# Reading an antibody interface on a bacterial monooxygenase

The target is a bacterial monooxygenase, possibly a single domain of it: MTRRVRVLVWHADLGAPEELLETYHQVSRKMAGTAGLLGNELLRSTTEPGTYVLISEWESLAAFRAWDVSDGHLVTVPLRRFRDPRRPGRPFDICEVDAAY

The starting binder is an antibody Fv: VH: DVQLQESGPSLVKPSQTLSLTCSVTGDTSGIFDMSWIRKFPGNRLEYMGYVELNGNAVYNPSLKSRISITRDTSKNQYYLDLNSVTTEDTATYYCANDNFDYWGQGTLVTVSA VL: DIVLTQSPATLSVTPGNSVSLSCRASQSIYKFLHWYQQKSHESPRLLIKAANIRSSGIPSRFSGSGSGTDFTLSINSVETEDFGMYFCQQGFTLPYTFGGGTKLEIK

Computed backbone of the complex, before any changes:
Amino acid sequence: MTRRVRVLVWHADLGAPEELLETYHQVSRKMAGTAGLLGNELLRSTTEPGTYVLISEWESLAAFRAWDVSDGHLVTVPLRRFRDPRRPGRPFDICEVDAAY
Amino acid sequence: DVQLQESGPSLVKPSQTLSLTCSVTGDTSGIFDMSWIRKFPGNRLEYMGYVELNGNAVYNPSLKSRISITRDTSKNQYYLDLNSVTTEDTATYYCANDNFDYWGQGTLVTVSA
Amino acid sequence: DIVLTQSPATLSVTPGNSVSLSCRASQSIYKFLHWYQQKSHESPRLLIKAANIRSSGIPSRFSGSGSGTDFTLSINSVETEDFGMYFCQQGFTLPYTFGGGTKLEIK
Repeated sequence: MTRRVRVLVWHADLGAPEELLETYHQVSRKMAGTAGLLGNELLRSTTEPGTYVLISEWESLAAFRAWDVSDGHLVTVPLRRFRDPRRPGRPFDICEVDAAY
Repeated sequence: DVQLQESGPSLVKPSQTLSLTCSVTGDTSGIFDMSWIRKFPGNRLEYMGYVELNGNAVYNPSLKSRISITRDTSKNQYYLDLNSVTTEDTATYYCANDNFDYWGQGTLVTVSA
Repeated sequence: DIVLTQSPATLSVTPGNSVSLSCRASQSIYKFLHWYQQKSHESPRLLIKAANIRSSGIPSRFSGSGSGTDFTLSINSVETEDFGMYFCQQGFTLPYTFGGGTKLEIK
């Protein structure tokens, strides 16, 4: 059974919340129509001010990996500067949906 | 913990290609985007560029057609190639992960005739 | 490119005293400013991320402040192990750039 994938990337606005939101919109519009992409959301933390999570959902791990190694991935470069500097180690996680309701 | 180590020649002649390797050891289950940074004599630091694990690279425009940053995930190695070097490329070269928590020890490369 | 100007170029201090190091950006970089320490014959060590966040394992005597164009690294009660070079780096616009450094030396 092919499992859907959610990719979580932690971001911080670093004093530039309007820049983060505008960059997210620009990147997301360029991502439209990407094969295997089911959608994405930018979540603002209610418990840690200035912290955001960008969640994208993919049909499968294979679909995500195909995009990840393609030139289409470069569309996301403008968001890279907002990766959360407070998160130790890797600022992202790639998860298979193990269960859902 | 992760360890980064640069390796390669310490002496390169002008007009040649400078080629360096960054090897990752320790907790190698980690997948890293990797940056190259160099420090010139006189303490000037220059960000050279990075490569993502997926193979996509972004470079400092000042180095544009001379630089290539690549990687081999099966070996946990990252590579820097700098073409057509001159004495102004004499520097200590470092690799570092994308959030700069881990740096290699650096390798001095001298460009001399 | 964004120019970072560090001052002073050299700062002499007696251990136990406190110091402040300055970094000024040529345009607003919000809080996208990082501080590094580099001792002789060592690699750079990340001290402060995003203007005011201490990196893991960095002693509390180090702190950062500022936003926009003016940034400060403060070291309370300087210890002998703190002597060396200090660099600021902006992470707002590619290519990332570094300041020219401040040498912290024993008085």

Numbering is sequential along each chain. The heavy chain meets the target's helical D68–L74 stretch and the arginines R80 and R83. The light chain covers target L14–E19, R81, F82, P85 and R86. All structures and binding outcomes here are computational predictions, and none has been measured. Each variant is built from and compared with the incumbent, the best design so far.

## The aromatic positions

Problem: How does light-chain F92I, in CDR-L3, fare?

Solution: It is predicted to be severely damaging. Light-chain F92 packs against target R81 and hydrogen-bonds to it through the backbone, whereas the variant has no reliable pose. A branched isoleucine may be a poor substitute for a flat ring beside arginine.

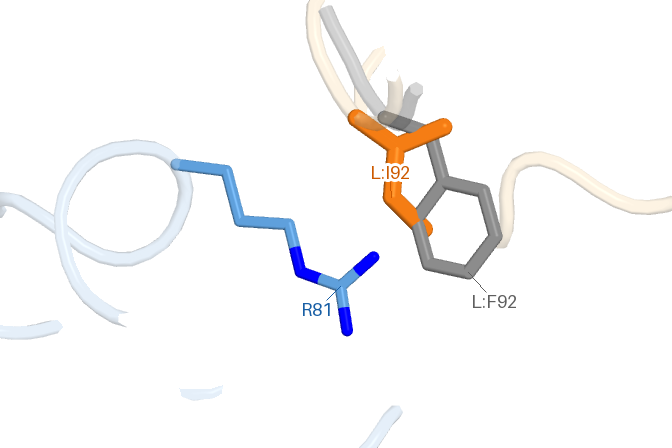
Light-chain F92I near target R81, overlaid on the earlier pose, with the old side chain gray, the new one orange and target residues blue. Each close-up shows one of several predicted models, with close polar atoms joined by dashes; the description keeps to bonds found in a majority of the models.

Problem: What follows from heavy-chain F32Y, in CDR-H1?

Solution: This edit is predicted to be advantageous and enters the incumbent. The phenylalanine has no steady contact, but tyrosine packs against target R90, P91 and F92, and heavy-chain S29 gains a backbone hydrogen bond to R90. The added hydroxyl may help seat the ring at this partly polar edge.

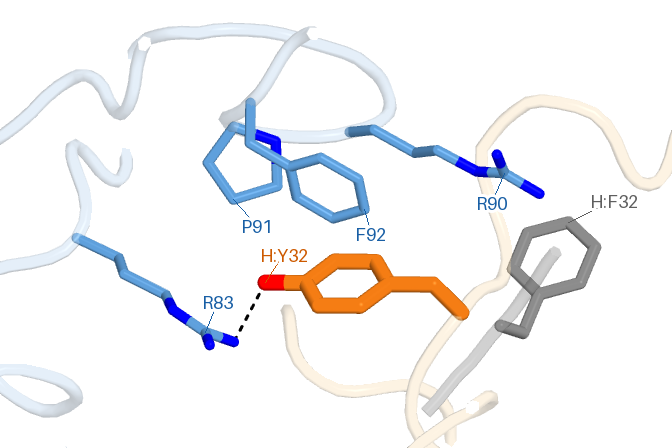
Heavy-chain F32Y with target R83, R90, P91 and F92.

Problem: What about heavy-chain Y50E, in CDR-H2, with light-chain K49W, in the framework?

Solution: The prediction is heavily damaging. E50 trades packing against target R80 for a salt bridge, while heavy-chain D33 loses its own bridge to R80, suggesting competition. W49 still touches target P85 but loses lysine's hydrogen bond to its backbone. Hydrogen bonds from heavy-chain S29 and N56 also disappear.

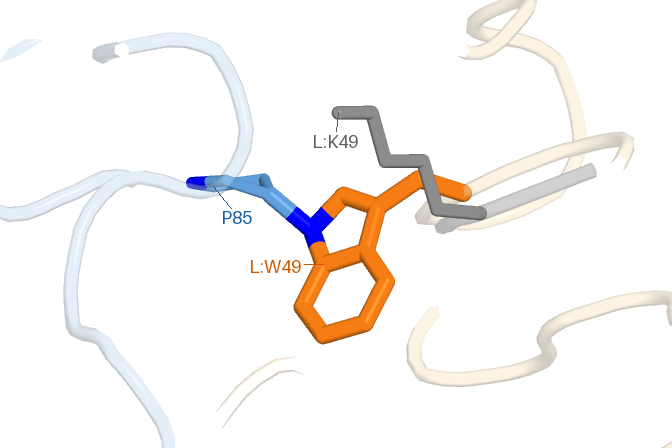
Light-chain K49W beside target P85.

Problem: How do heavy-chain Y50H and light-chain G91A, in CDR-L3, compare with the incumbent?

Solution: Together they are predicted to be damaging. Histidine loses tyrosine's packing against target R80, while alanine, like glycine, only grazes R81. The heavy chain also loses D33's bridge to R83, E52's hydrogen bond to H73 and one from N54 to D68. The larger ring may support this polar network.

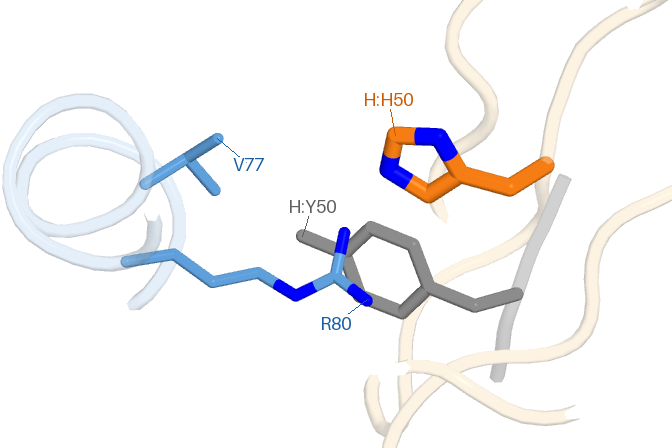
Heavy-chain Y50H with target V77 and R80.

Problem: What happens with light-chain F32G, in CDR-L1, plus light-chain F92M?

Solution: A damaging result is predicted. Light-chain F32 packs against target L14, R81 and F82, but glycine scarcely reaches L14, probably leaving a gap. Methionine touches R81 and F82 without the backbone hydrogen bond. Light-chain K49 and A50 lose packing too, and heavy-chain E52 sits near the like charge of target D68.

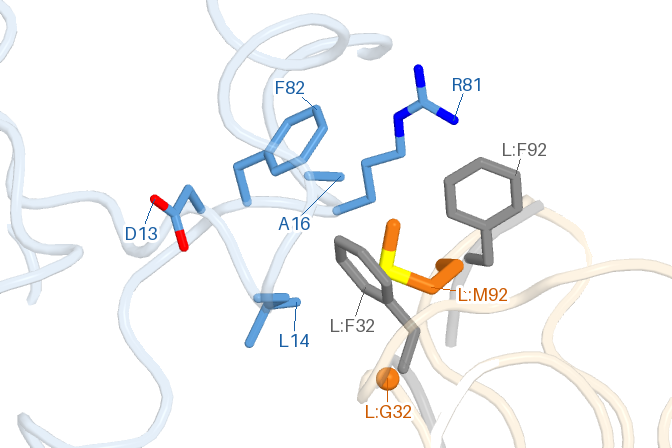
Light-chain F32G and F92M with target L14, R81 and F82.

## Charged positions and their neighbors

Problem: What is the effect of heavy-chain D33A, in CDR-H1, with light-chain F92N?

Solution: The pair is predicted to be damaging. Alanine gives up salt bridges to target R80 and R83, leaving less to balance their charge. Asparagine hydrogen-bonds to R81 but loses the ring's packing. Either loss could be responsible.

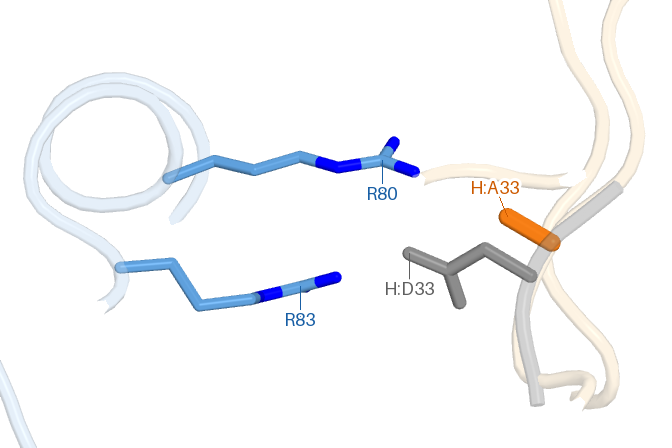
Heavy-chain D33A with target R80 and R83.

Problem: How does heavy-chain T28V, in CDR-H1, fare alongside light-chain K49R?

Solution: This variant is predicted to be damaging. Neither residue at heavy-chain 28 holds a steady contact, and arginine keeps lysine's packing and hydrogen bond at target P85. Heavy-chain Y32 even gains a bond to the G89 backbone, so the contacts do not explain the result.

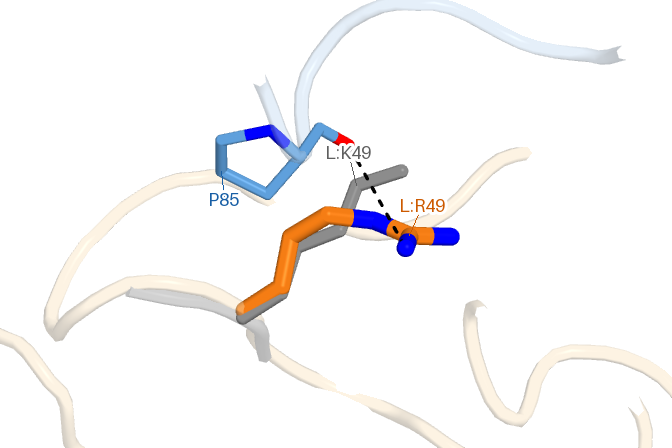
Light-chain K49R beside target P85.

Problem: What does heavy-chain E52R, in CDR-H2, do?

Solution: The charge reversal is predicted to be severely damaging. Glutamate hydrogen-bonds to target H73, whereas arginine yields no dependable pose. Its length and positive charge probably fit badly near target R80 and R83.

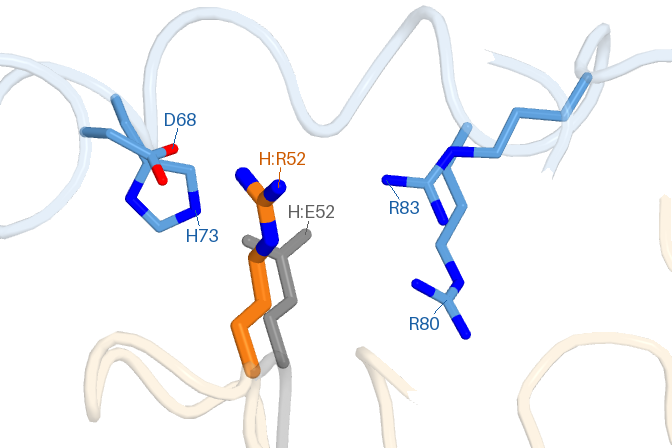
Heavy-chain E52R with target D68, H73, R80 and R83.

Problem: What comes of light-chain F32L with light-chain Y96R, in CDR-L3?

Solution: They are predicted to be highly damaging, and no convincing pose emerges. Leucine may not replace the ring's packing against target L14, R81 and F82. Y96 has no steady target contact, but arginine there adds positive charge facing an arginine-rich site.

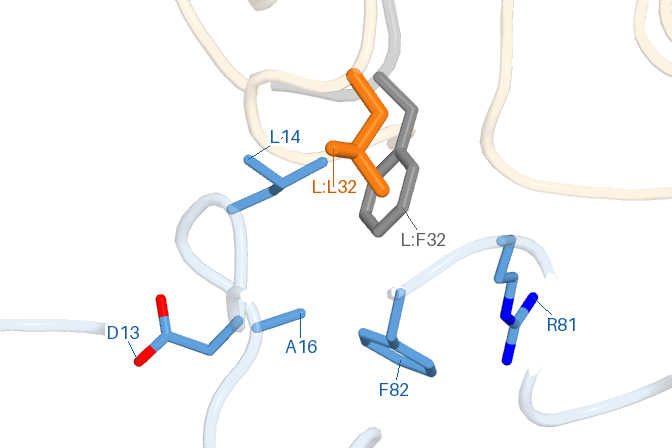
Light-chain F32L with target L14, R81 and F82, overlaid on the earlier pose.

Problem: How do heavy-chain G30I, in CDR-H1, and heavy-chain E52Y fare?

Solution: The prediction is severely damaging, with the pose unresolved. G30 only brushes target G89 and R90, and isoleucine could strain its loop. Tyrosine replaces the glutamate that bonds to H73. Like arginine, it is bulky and not acidic, which may matter here.

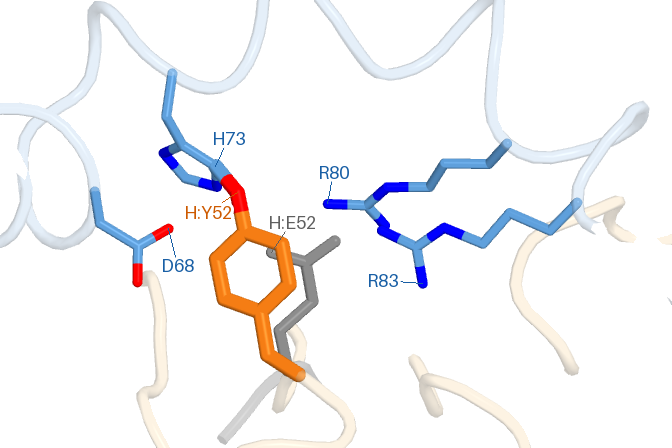
Heavy-chain E52Y with target D68, H73, R80 and R83.

## The CDR-H2 and CDR-L1 loops

Problem: What results from heavy-chain Y32V with heavy-chain N54H, in CDR-H2?

Solution: These edits are predicted to be damaging. Valine loses the packing against target R90, P91 and F92, presumably for lack of reach. Histidine keeps contact with V69 but drops asparagine's hydrogen bonds to the D68 side chain and backbone. Heavy-chain N56 also loses its bond to S70.

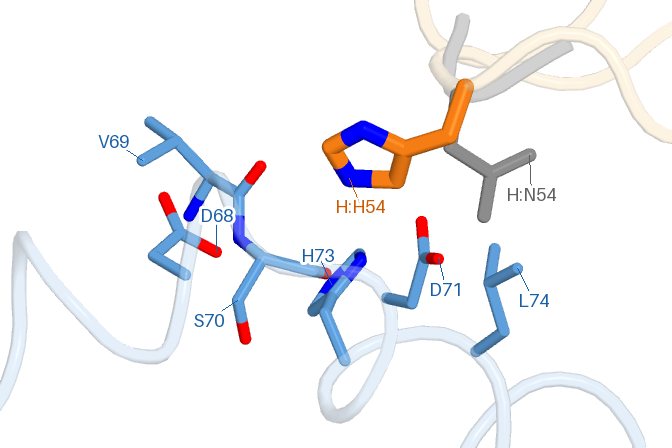
Heavy-chain N54H with target D68, V69, S70 and H73, the old binder overlaid on the new pose.

Problem: What results from heavy-chain N56H, in CDR-H2, with light-chain K31L, in CDR-L1?

Solution: The combination is predicted to be advantageous, and both edits are carried forward. Asparagine bonds to the target S70 backbone and touches L74. Histidine bonds to the backbones of D68, V69 and S70 and packs against V69, S70, H73 and L74. A polar ring seems well suited to this mix of exposed backbone and nonpolar surface. Leucine preserves lysine's packing and backbone bond with target L14. Histidine is the likelier contributor, though neither edit is tested alone.

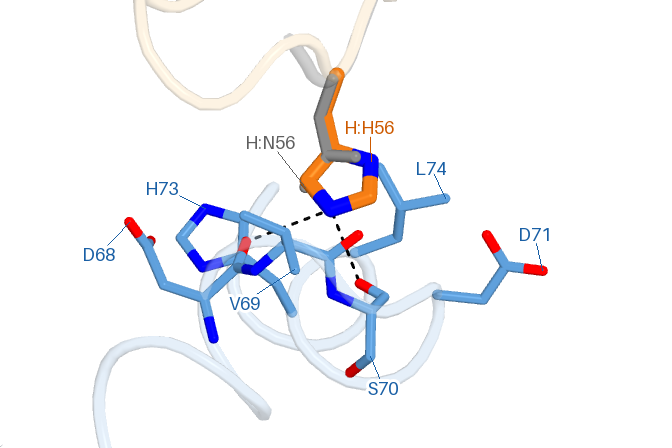
Heavy-chain N56H with target D68, V69, S70, H73 and L74.

Problem: How does light-chain F32Q fare?

Solution: On its own, it is predicted to be damaging. Glutamine keeps target L14 and bonds to the R81 backbone, but stops packing against R81 and F82. Light-chain K49 and A50 lose packing, and light-chain F92 loses its backbone bond. With the glycine and leucine variants, this suggests that the aromatic ring organizes the patch.

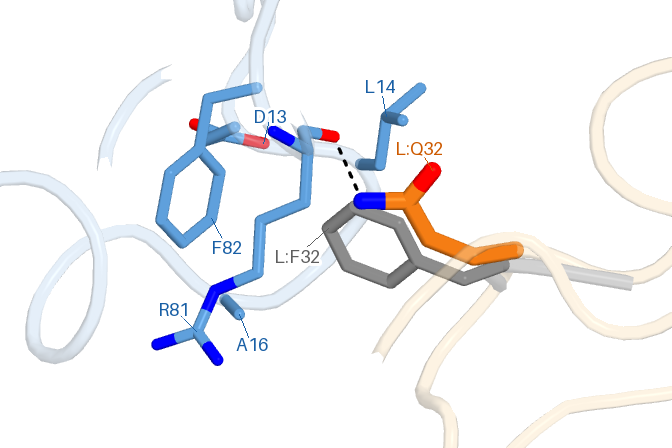
Light-chain F32Q with target L14, R81 and F82.

## Across both chains

Problem: What follows from heavy-chain Y32K with light-chain T93D, in CDR-L3?

Solution: They are predicted to be strongly damaging. Lysine abandons the packing at target R90–F92 and forms a salt bridge with target D93. The new light-chain aspartate bridges to R80, where threonine only skims R81. The binder sits differently, so these bridges are not simply additions to the existing interface.

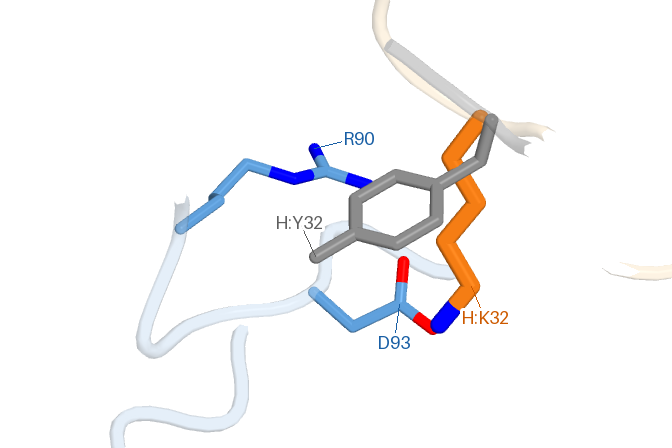
Heavy-chain Y32K with target R90 and D93, the old binder overlaid on the new pose.

Problem: What about heavy-chain D33V with heavy-chain N99D, in CDR-H3?

Solution: A severely damaging outcome is predicted, without a trustworthy pose. Valine cannot form aspartate's bridges to target R80 and R83. N99 only grazes R87 and G89, and an acid there apparently does not compensate.

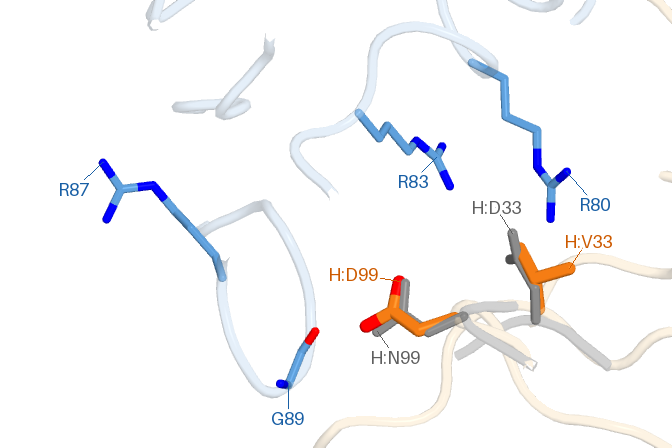
Heavy-chain N99D and D33V with target R80, R83, R87 and G89, overlaid on the earlier pose.

Problem: How do light-chain Y30N and L31F, both in CDR-L1, fare?

Solution: This pair is predicted to be highly damaging. Asparagine hydrogen-bonds to target E19 but loses tyrosine's packing across G15, A16 and E19. Phenylalanine touches G15 while losing the packing and backbone bond with L14. The loop probably no longer lies snugly against the target.

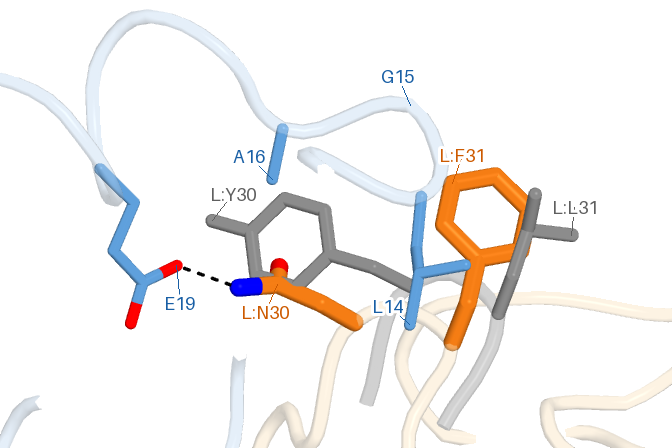
Light-chain Y30N and L31F with target L14, G15, A16 and E19.

Problem: What happens with heavy-chain N54R plus light-chain F92E?

Solution: The variant is predicted to be heavily damaging. Arginine replaces hydrogen bonds to target D68 and H73 with a bridge to D68. Glutamate packs against and bridges to R81 but loses the backbone bond. Heavy-chain Y50 gains a bond to R80, while heavy-chain H56 loses its D68 bond and light-chain A50 its L14 contact. Charge pairing seems not to make up for the disturbed fit.

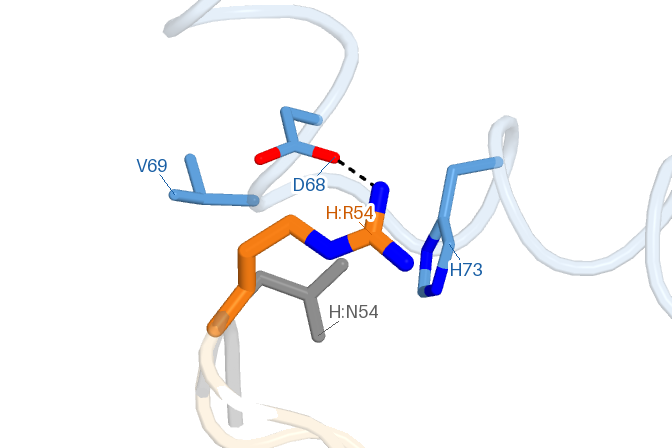
Heavy-chain N54R with target D68, V69 and H73.

Problem: What happens with heavy-chain N99F plus light-chain I53L, in CDR-L2?

Solution: These edits are predicted to be advantageous, and both join the incumbent. Where asparagine only brushes target R87 and G89, phenylalanine packs against R83, D84 and P85. Proline and arginine offer good surfaces for a ring. Leucine keeps isoleucine's contact with R86, so the new ring is the plausible cause, although it is not isolated.

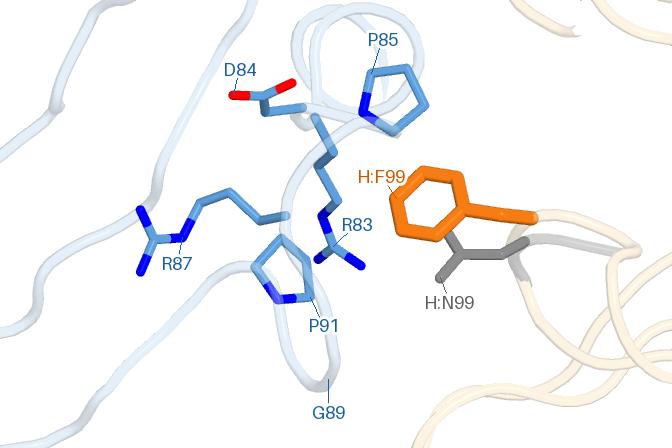
Heavy-chain N99F with target R83, D84, P85, R87 and G89.

## What this target wants

The best design carries heavy-chain F32Y, N56H and N99F with light-chain K31L and I53L, and is predicted to bind far better than the start, with a confidently modelled interface: VH: DVQLQESGPSLVKPSQTLSLTCSVTGDTSGIYDMSWIRKFPGNRLEYMGYVELNGHAVYNPSLKSRISITRDTSKNQYYLDLNSVTTEDTATYYCANDFFDYWGQGTLVTVSA VL: DIVLTQSPATLSVTPGNSVSLSCRASQSIYLFLHWYQQKSHESPRLLIKAANLRSSGIPSRFSGSGSGTDFTLSINSVETEDFGMYFCQQGFTLPYTFGGGTKLEIK

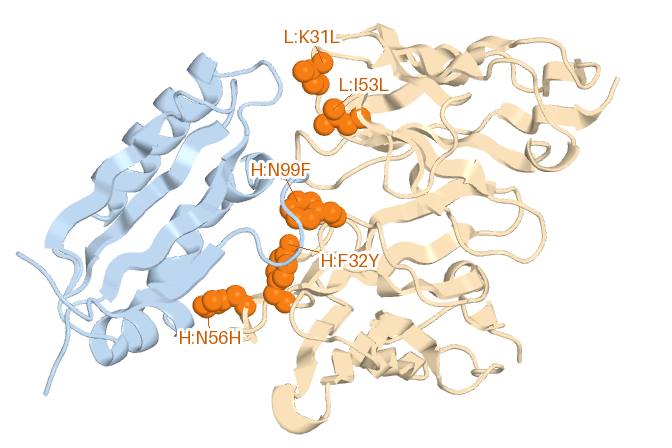
The whole final complex, with the target pale blue, the binder pale orange and side chains that differ from the start as orange spheres.

On the heavy chain, the predictions favor acids at D33, E52 and D98 facing target R80, with D33 also reaching R83 and E52 reaching H73. They favor a compact amide at N54 and a polar ring at H56 against target D68–L74. Aromatic rings suit Y32 against R90–F92, Y50 against R80 and F99 against R83–P85.

On the light chain, they favor rings at Y30, F32 and F92, covering target L14–E19, R81 and F82. The design also keeps L31's backbone bond to L14 and K49's bond to P85. Many of these preferences rest on paired edits and remain tentative.

The predictions argue against shrinking the contacting rings, removing the acid at heavy-chain 33, placing bulky non-acidic residues at heavy-chain 52, and trading packing or backbone hydrogen bonds for new salt bridges.